The target is a CENP-V/GFA domain-containing protein from an unclassified member of the Paracoccaceae, and the sequence used here may be a single domain of it. The binding site combines a helix near its C-terminus, a short helical turn earlier in the chain and a nearby loop.

Target sequence: MTKLAGSCQCGSITFSSELEPMFVNQCNCERCRKMFGVVQASAIFADHEVEFNGEPSIYTFEGGSGGKIHAHFCPICATKTHFYADALDGLVGIVLGTIDDNHKYPPNSEIFTNYKLNWLKDNGCITESFEEAAVYERLEKVIKSLEDRDIL

The binder is a 66-residue minibinder with two helices.

Starting binder sequence: MRIDRLIELLDRHKARLREEVREFDDAKGDPKSDPDYRRYLEFQIRLRRRLIRFIRRKIREKRASQ

A model of the two together, with the target as the first chain:
Amino acid sequence: MTKLAGSCQCGSITFSSELEPMFVNQCNCERCRKMFGVVQASAIFADHEVEFNGEPSIYTFEGGSGGKIHAHFCPICATKTHFYADALDGLVGIVLGTIDDNHKYPPNSEIFTNYKLNWLKDNGCITESFEEAAVYERLEKVIKSLEDRDIL
Amino acid sequence: MRIDRLIELLDRHKARLREEVREFDDAKGDPKSDPDYRRYLEFQIRLRRRLIRFIRRKIREKRASQ
Repeated sequence: MTKLAGSCQCGSITFSSELEPMFVNQCNCERCRKMFGVVQASAIFADHEVEFNGEPSIYTFEGGSGGKIHAHFCPICATKTHFYADALDGLVGIVLGTIDDNHKYPPNSEIFTNYKLNWLKDNGCITESFEEAAVYERLEKVIKSLEDRDIL
Repeated sequence: MRIDRLIELLDRHKARLREEVREFDDAKGDPKSDPDYRRYLEFQIRLRRRLIRFIRRKIREKRASQ
């Protein structure tokens, strides 16, 4: 039943899902670099598809598309585990590094490539690449994925 | 996910849908409104309706298995 699970570094925050991610997105913007180190890579789910346990703290900031981003992190070990974006309300992004067996989920899309670090090589897994936020393209992908989940 | 959590999510999505539909209808009636924002609302409403449908089905399935 469980297909995906993970936690913050210390284990105080955990999560699980019975589904694979809709897609895995890599954000190259400077804000994500400051928050996550090099890039922000996240697995995208509808918010009802993931169950969380534990008590995260929240840091809210304005994202590149003008909407707010609500980053959830462990107050004990500082791990960012997931986030919600107002521009993509109804979805949750799970920080890839917090997923167990995360090597199974390479990014297949990326955004803000106009800010991409010049020493990052193409990983061969990205099939859609956008210079900016690509909100409509991402929403279309989500809607299609939900339709596909419906017939299963 | 537990039924009480699903019902809570459903209620939030329904409230958000009402707001989004009202905002879209207001923007349609205003020729000065930003067409990119109207387009965004169309996509968001489509997504919201799908989420509501899936959560309702999930709730129905859990009730039937009890």

The binder's second helix runs along the target's helical stretch from V135 to D150, while both binder helices approach the target's D47, H48 and the loop around D89. All structures here are models, and computation rather than experiment decides whether a change raises, lowers or preserves binding. Replacements are always in the binder, and each design is made from, and compared with, the best design so far.

What happens with Y40D, L47F and R57N, all in the second helix? They are predicted to weaken binding greatly. Originally, Y40 hydrogen-bonds to the backbone of target D86 and A87, L47 rests against target L91 and I143, and R57 forms a salt bridge with target D150. The new design cannot be placed reliably on the target, so its contacts are unknown. An acid or a bulky ring may fit these partly nonpolar surroundings poorly.

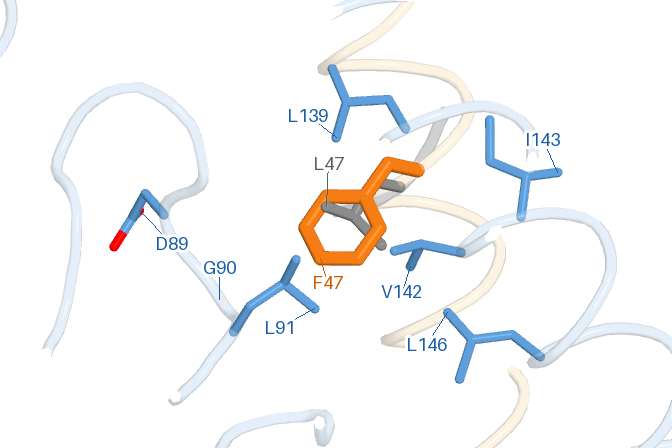
L47F near target L91, V142 and I143, with the old side chain in gray, the new one in orange and target residues in blue. These views use one predicted model apiece and draw its polar contacts as dashes; the description keeps to bonds found in a majority of the models.

How do Y40P and F54H, in the same helix, compare? Predicted binding is about unchanged. Proline gives up the tyrosine's hydrogen bonds and touches only target Y136. Histidine keeps the phenylalanine's contacts with target L146 and D150, and adds hydrogen bonds to D150 and the L146 backbone. Gains at one position may offset losses at the other.

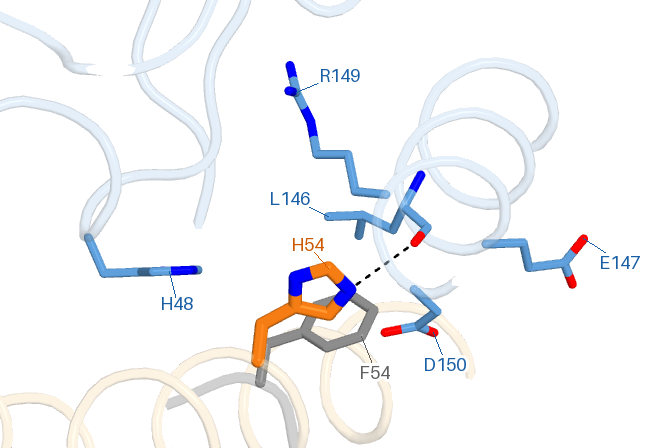
F54H beside target L146, R149 and D150.

What about R16Q in the first helix, with R48Y and R50A in the second? These are expected to hurt. The arginines at 16 and 48 both form salt bridges with target D89; glutamine hardly reaches it, while tyrosine lies against it and makes a hydrogen bond. Alanine at 50 loses the bridge to target E147 and touches L146 instead. Removing so much positive charge opposite an acidic surface may be the cost.

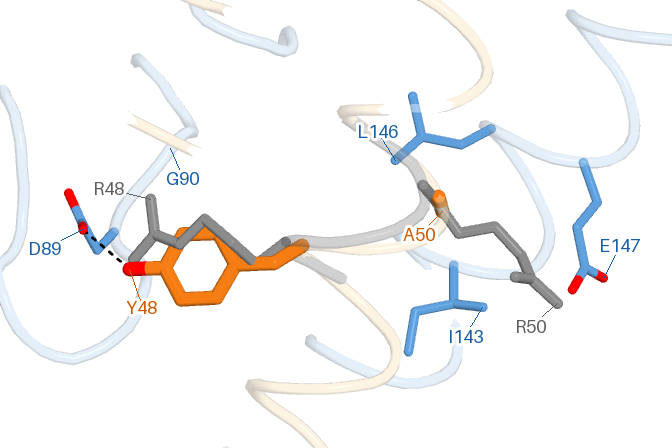
R50A and R48Y with target D89, L146 and E147.

How does the second helix respond to Y40F and R46F? The predicted effect is negative. Lacking the hydroxyl, F40 loses the hydrogen bonds to the target loop, along with contact to target V135 and L139. F46 still touches target I143 but cannot continue the arginine's salt bridge to E140. Either loss could account for the result.

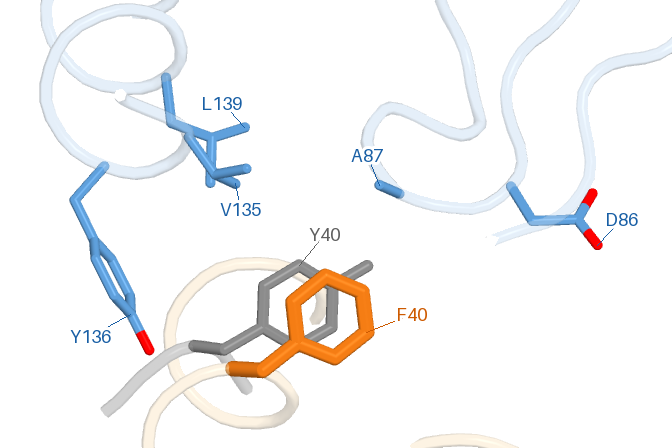
Y40F among target D86, A87, V135, Y136 and L139.

What follows from F43L and L51N, midway along that helix? The pair is predicted to strengthen binding. Leucine at 43 retains the ring's contacts with target Y136, L139 and E140 and also reaches I143. At 51, a leucine touching target G90 and L146 becomes an asparagine that hydrogen-bonds to target H48 and the G90 backbone. The salt bridge to target E140 also passes from binder R46 to R39. Closer nonpolar fit and new polar partners may both contribute. This becomes the best design so far.

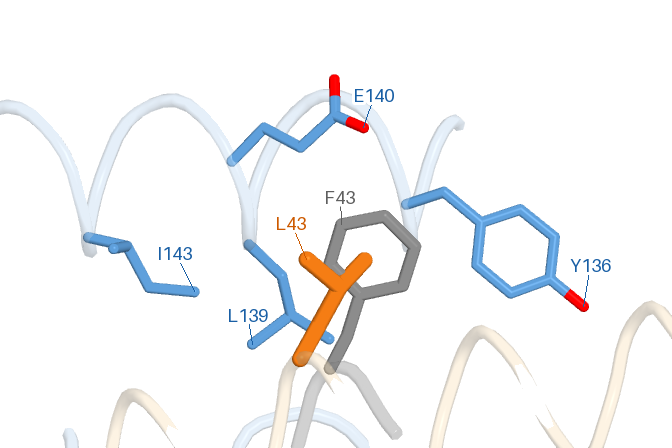
F43L against target Y136, L139, E140 and I143.

What if L9K in the first helix is combined with Q44I and I55L in the second? Binding is predicted to weaken sharply. K9 trades the leucine's contact with target D47 and H48 for a salt bridge to D47. I44 touches target L139 but cannot make the glutamine's hydrogen bond to the D89 backbone. Position 55 and the binder's M1 both lose hold of target H48. The new salt bridge seems a poor exchange for all this.

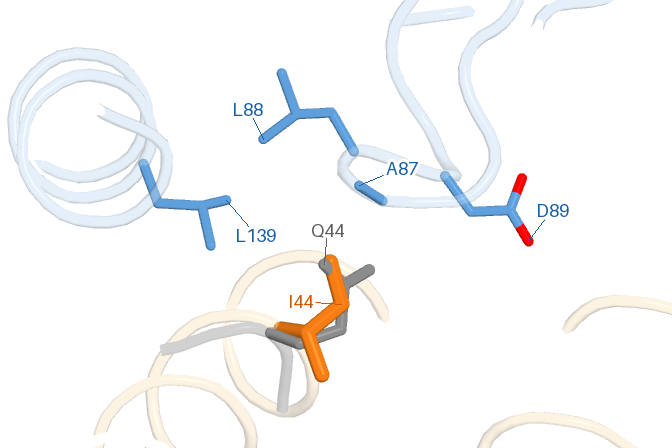
Q44I near target D89 and L139.

Where do R16F in the first helix and D36T and R46Y in the second lead? They are expected to hurt. F16 loses the salt bridge to target D89, and T36 merely grazes target Y136, where the aspartate had a backbone hydrogen bond. Y46 stays against target I143 but drops the arginine's bridge, which now runs to E147. Polar links disappear with nothing apparent to compensate.

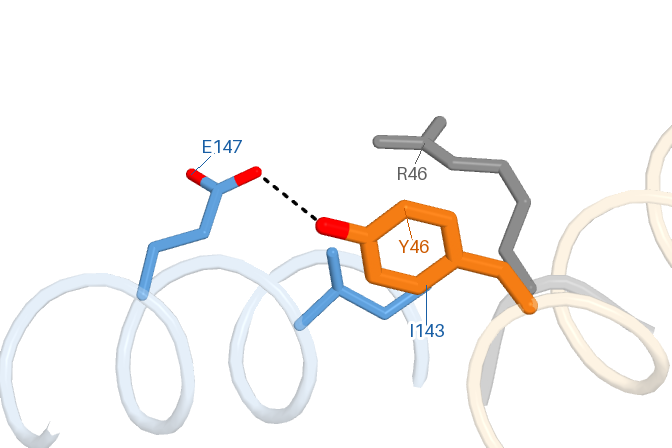
R46Y beside target I143 and E147.

What do R16N and Q44H do, facing the target loop from different helices? The predicted effect is neutral. N16 turns the salt bridge with target D89 into a hydrogen bond. H44 preserves the glutamine's bond to the D89 backbone and also leans against that residue. Both remain hydrogen-bond donors, which may be enough here.

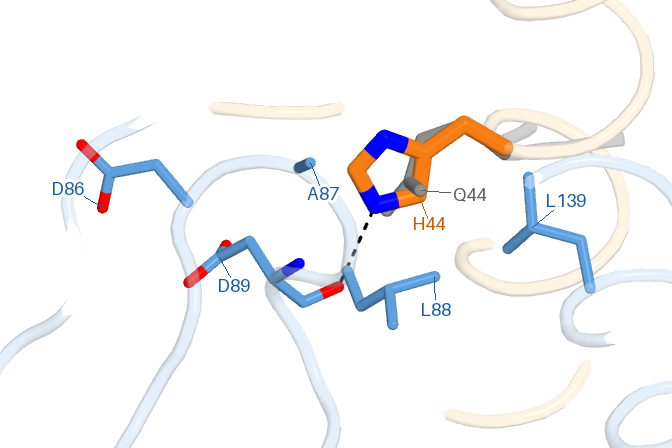
Q44H at the target loop containing A87, L88 and D89.

And R12W in the first helix with R39S in the second? The predicted effect is strongly negative. Tryptophan touches target D89 without the arginine's salt bridge. Serine still meets target Y136, but the bridge to E140 is gone. Losing charge pairing on both helices is a plausible cause, though their shares cannot be separated.

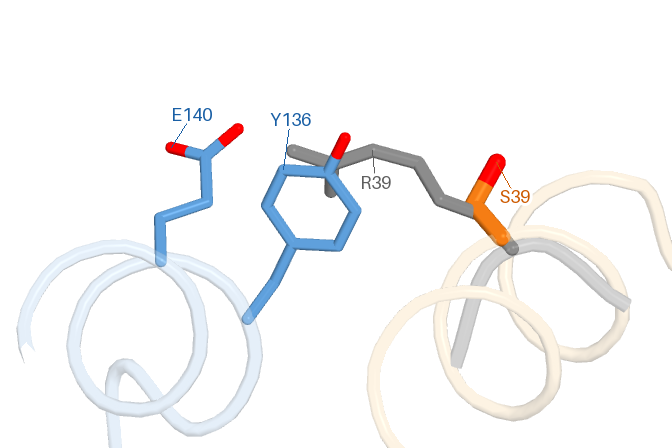
R39S with target Y136 and E140.

How does the design fare with R50L and F54S, toward the end of the second helix? These are expected to help. R50 has salt bridges to target E147 and D150; leucine surrenders them but lies across I143, L146 and E147. Serine at 54 keeps only the phenylalanine's contact with target H48, leaving L146, R149 and D150. Leucine plausibly suits the nonpolar face of the target helix, although the contacts alone do not explain why that would outweigh the losses. Both replacements carry forward in the new best design so far.

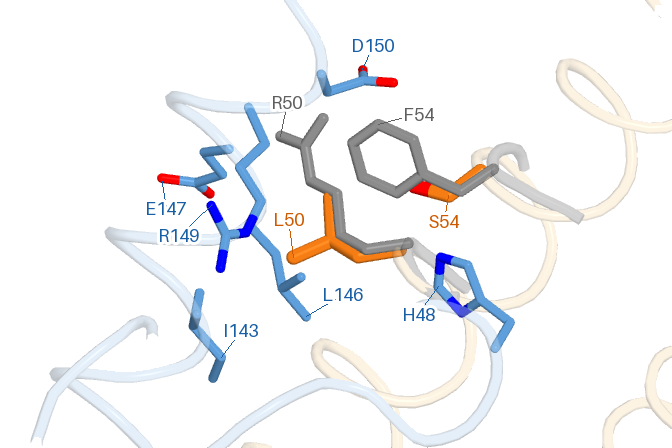
R50L and F54S near target H48, I143, L146, E147 and D150.

What comes of L9T in the first helix with L43A and I55V in the second? They are predicted to weaken binding. Threonine only skims target D47 and H48, which the leucine covered, and alanine at 43 no longer reaches target E140 or I143. Valine at 55 still touches target H48. Some salt bridges rearrange, but the smaller side chains probably leave the interface less well filled.

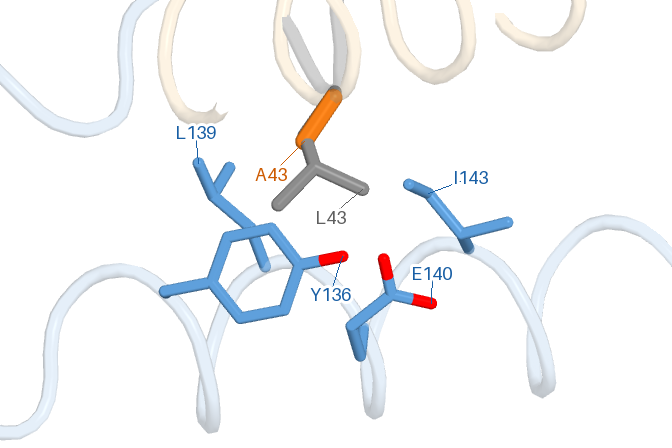
L43A facing target Y136, L139, E140 and I143.

What is the effect of R48F and L50F in the second helix? Predicted binding holds about level. F48 lies against target D89 in place of the salt bridge, and F50 keeps target L146 and E147 while losing I143. Binder E20 also ceases to sit close to the like-charged target D89, which might offset part of the loss.

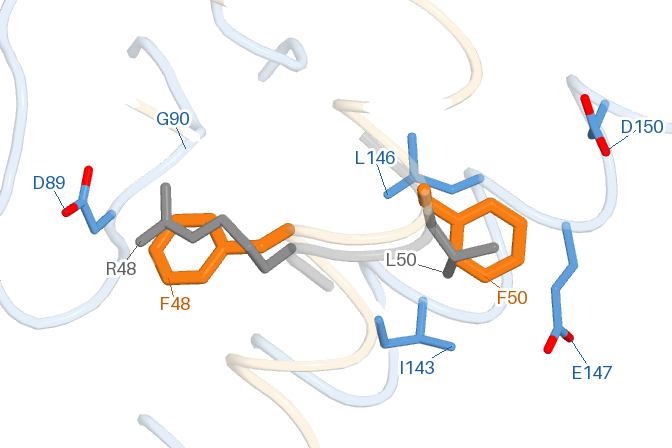
L50F and R48F with target D89, I143, L146 and E147.

How about L6I in the first helix and Y40R in the second? The predicted effect is negative. Position 6 goes from a marginal touch on target H48 to no lasting contact. Arginine at 40 keeps target V135 and Y136, but loses A87 and L139, including the hydrogen bond to the A87 backbone. That larger change is the likelier cause, though it is not tested alone.

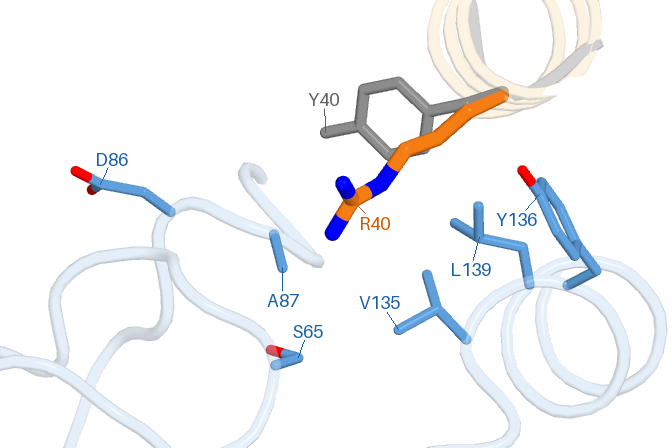
Y40R near target A87, V135, Y136 and L139.

What happens with D36S and R57K, at opposite ends of the second helix? They are expected to make little difference. S36 keeps the backbone hydrogen bond with target Y136. K57, although still positive, loses the salt bridge to target D150 and finds no stable partner, suggesting that this outlying bridge contributes little.

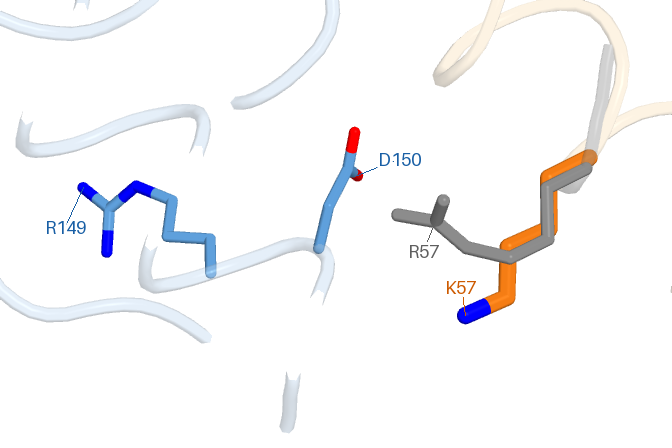
R57K near target R149 and D150.

What of R39K and R46I along the same helix? Binding is predicted to stay about the same. Lysine leaves target Y136 and only brushes E140, the arginine's salt-bridge partner. Isoleucine at 46 retains target I143 but loses the bridge to E147. Neither bridge appears essential here, so broken salt bridges alone are an incomplete explanation for the earlier setbacks at these positions.

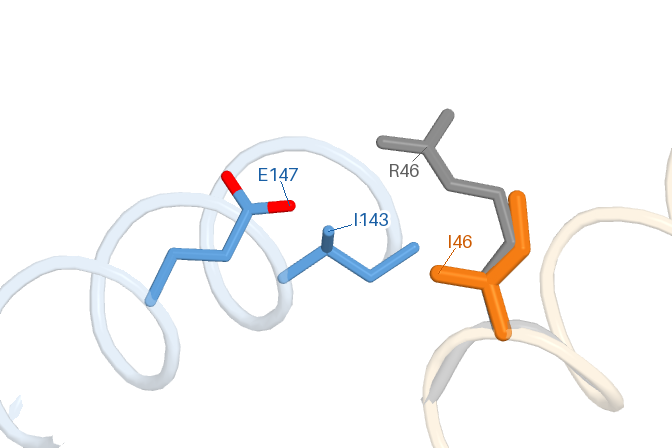
R46I beside target I143 and E147.

How does H13N in the first helix do when paired with D36S in the second? The predicted effect is neutral. Asparagine takes over the histidine's hydrogen bond to target D47, and serine again preserves the backbone bond with target Y136. Binder M1 gains contact with target E51 and binder S54 hydrogen-bonds to target H48, without an evident net benefit.

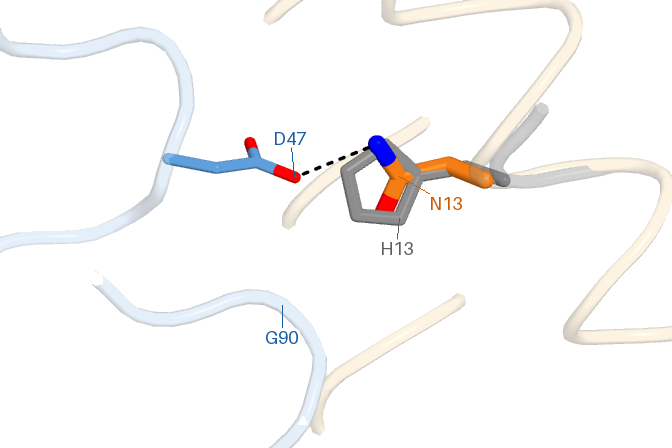
H13N with target D47 and G90.

What results from L9H in the first helix with R48Y and K58F in the second? They are predicted to strengthen binding. H9 touches target D47 and H48 as the leucine did. Y48 exchanges the salt bridge to target D89 for a hydrogen bond and ring contact. F58 gives up the lysine's hydrogen bond to the target H48 backbone and rests against H48 and E49. Binder E20 is no longer close to target D89, and binder H13 loses its bond to D47. The rings may cover this polar surface better, but R48Y also appeared in a design predicted to be weaker, so the credit belongs to the combination. It becomes the best design so far.

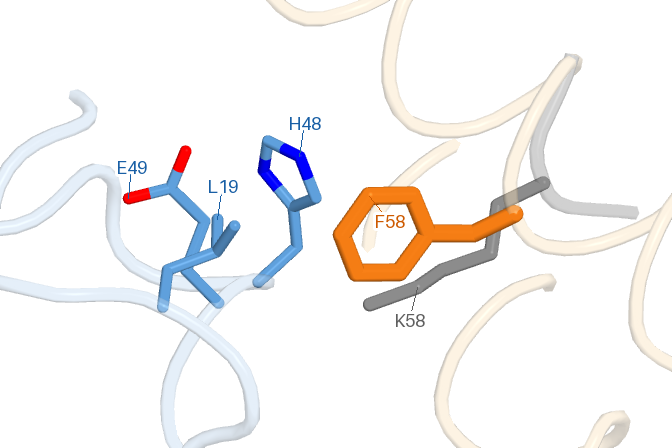
K58F near target L19, H48 and E49.

What do L50F and F58L do in the second helix? They are expected to hurt. F50 touches target I143, L146 and E147 just as the leucine did, although binder L43 and L47 lose target I143 and V142, respectively. L58 leaves target E49 and scarcely meets H48. Since L50F was tolerated in an earlier combination, losing the ring at 58 is the likelier cause.

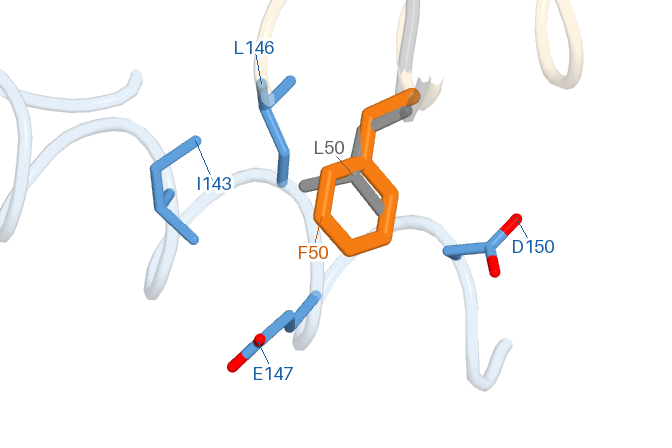
L50F against target I143, L146 and E147.

How do H9S in the first helix and R39Y and N51E in the second turn out? The predicted effect is negative. Serine keeps little of the histidine's contact with target D47 and H48. Y39 stays against target Y136 and swaps the E140 salt bridge for a hydrogen bond. E51 loses the asparagine's bond to the target G90 backbone and brings negative charge close to target D47, a probable repulsion. Binder R12 also loses its bridge to target D89.

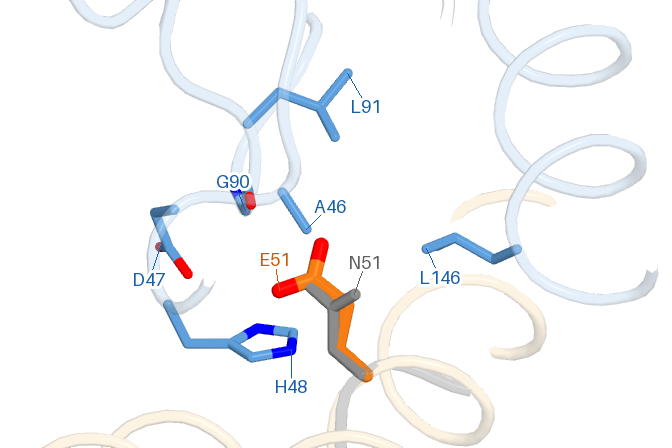
N51E among target A46, D47, H48 and G90.

The best design overall carries L9H, F43L, R48Y, R50L, L51N, F54S and K58F. It is predicted to bind far better than the starting design, and its interface is modelled with confidence.

Final binder sequence: MRIDRLIEHLDRHKARLREEVREFDDAKGDPKSDPDYRRYLELQIRLYRLNIRSIRRFIREKRASQ

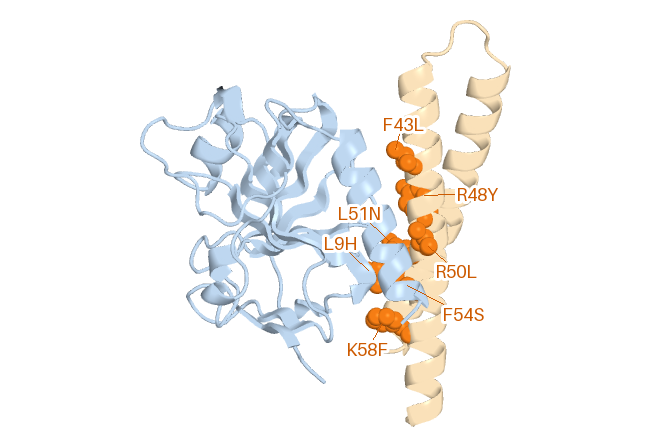
The final complex, with the target in pale blue, the binder in pale orange and side chains that differ from the start as orange spheres.

What does this target want from a binder? Because replacements come in groups, preferences at single positions are inferences. The predictions favor a nonpolar stripe of leucines at binder positions 43, 47 and 50, covering target L91, L139, V142, I143 and L146. Tyrosine at 40 bridges the target helix and the A87 backbone, and no design that replaces it is predicted to improve.

At the target loop, the predictions favor hydrogen-bond donors: glutamine or histidine at binder position 44 and tyrosine at 48 for target D89, and asparagine at 51 for the target G90 backbone. Arginine at 12 and arginine or asparagine at 16 also suit target D89. Around target H48, they favor histidine at 9, serine at 54, isoleucine at 55 and phenylalanine at 58. A positive residue at 39 appears useful near target E140, while the salt bridges from 46 and 57 look dispensable.

The predictions argue against small side chains at 9 and 43, an aromatic ring at 46, a side chain that cannot hydrogen-bond at 44, an acid at 51 beside target D47, and removing the positive charges at 12 and 39 together.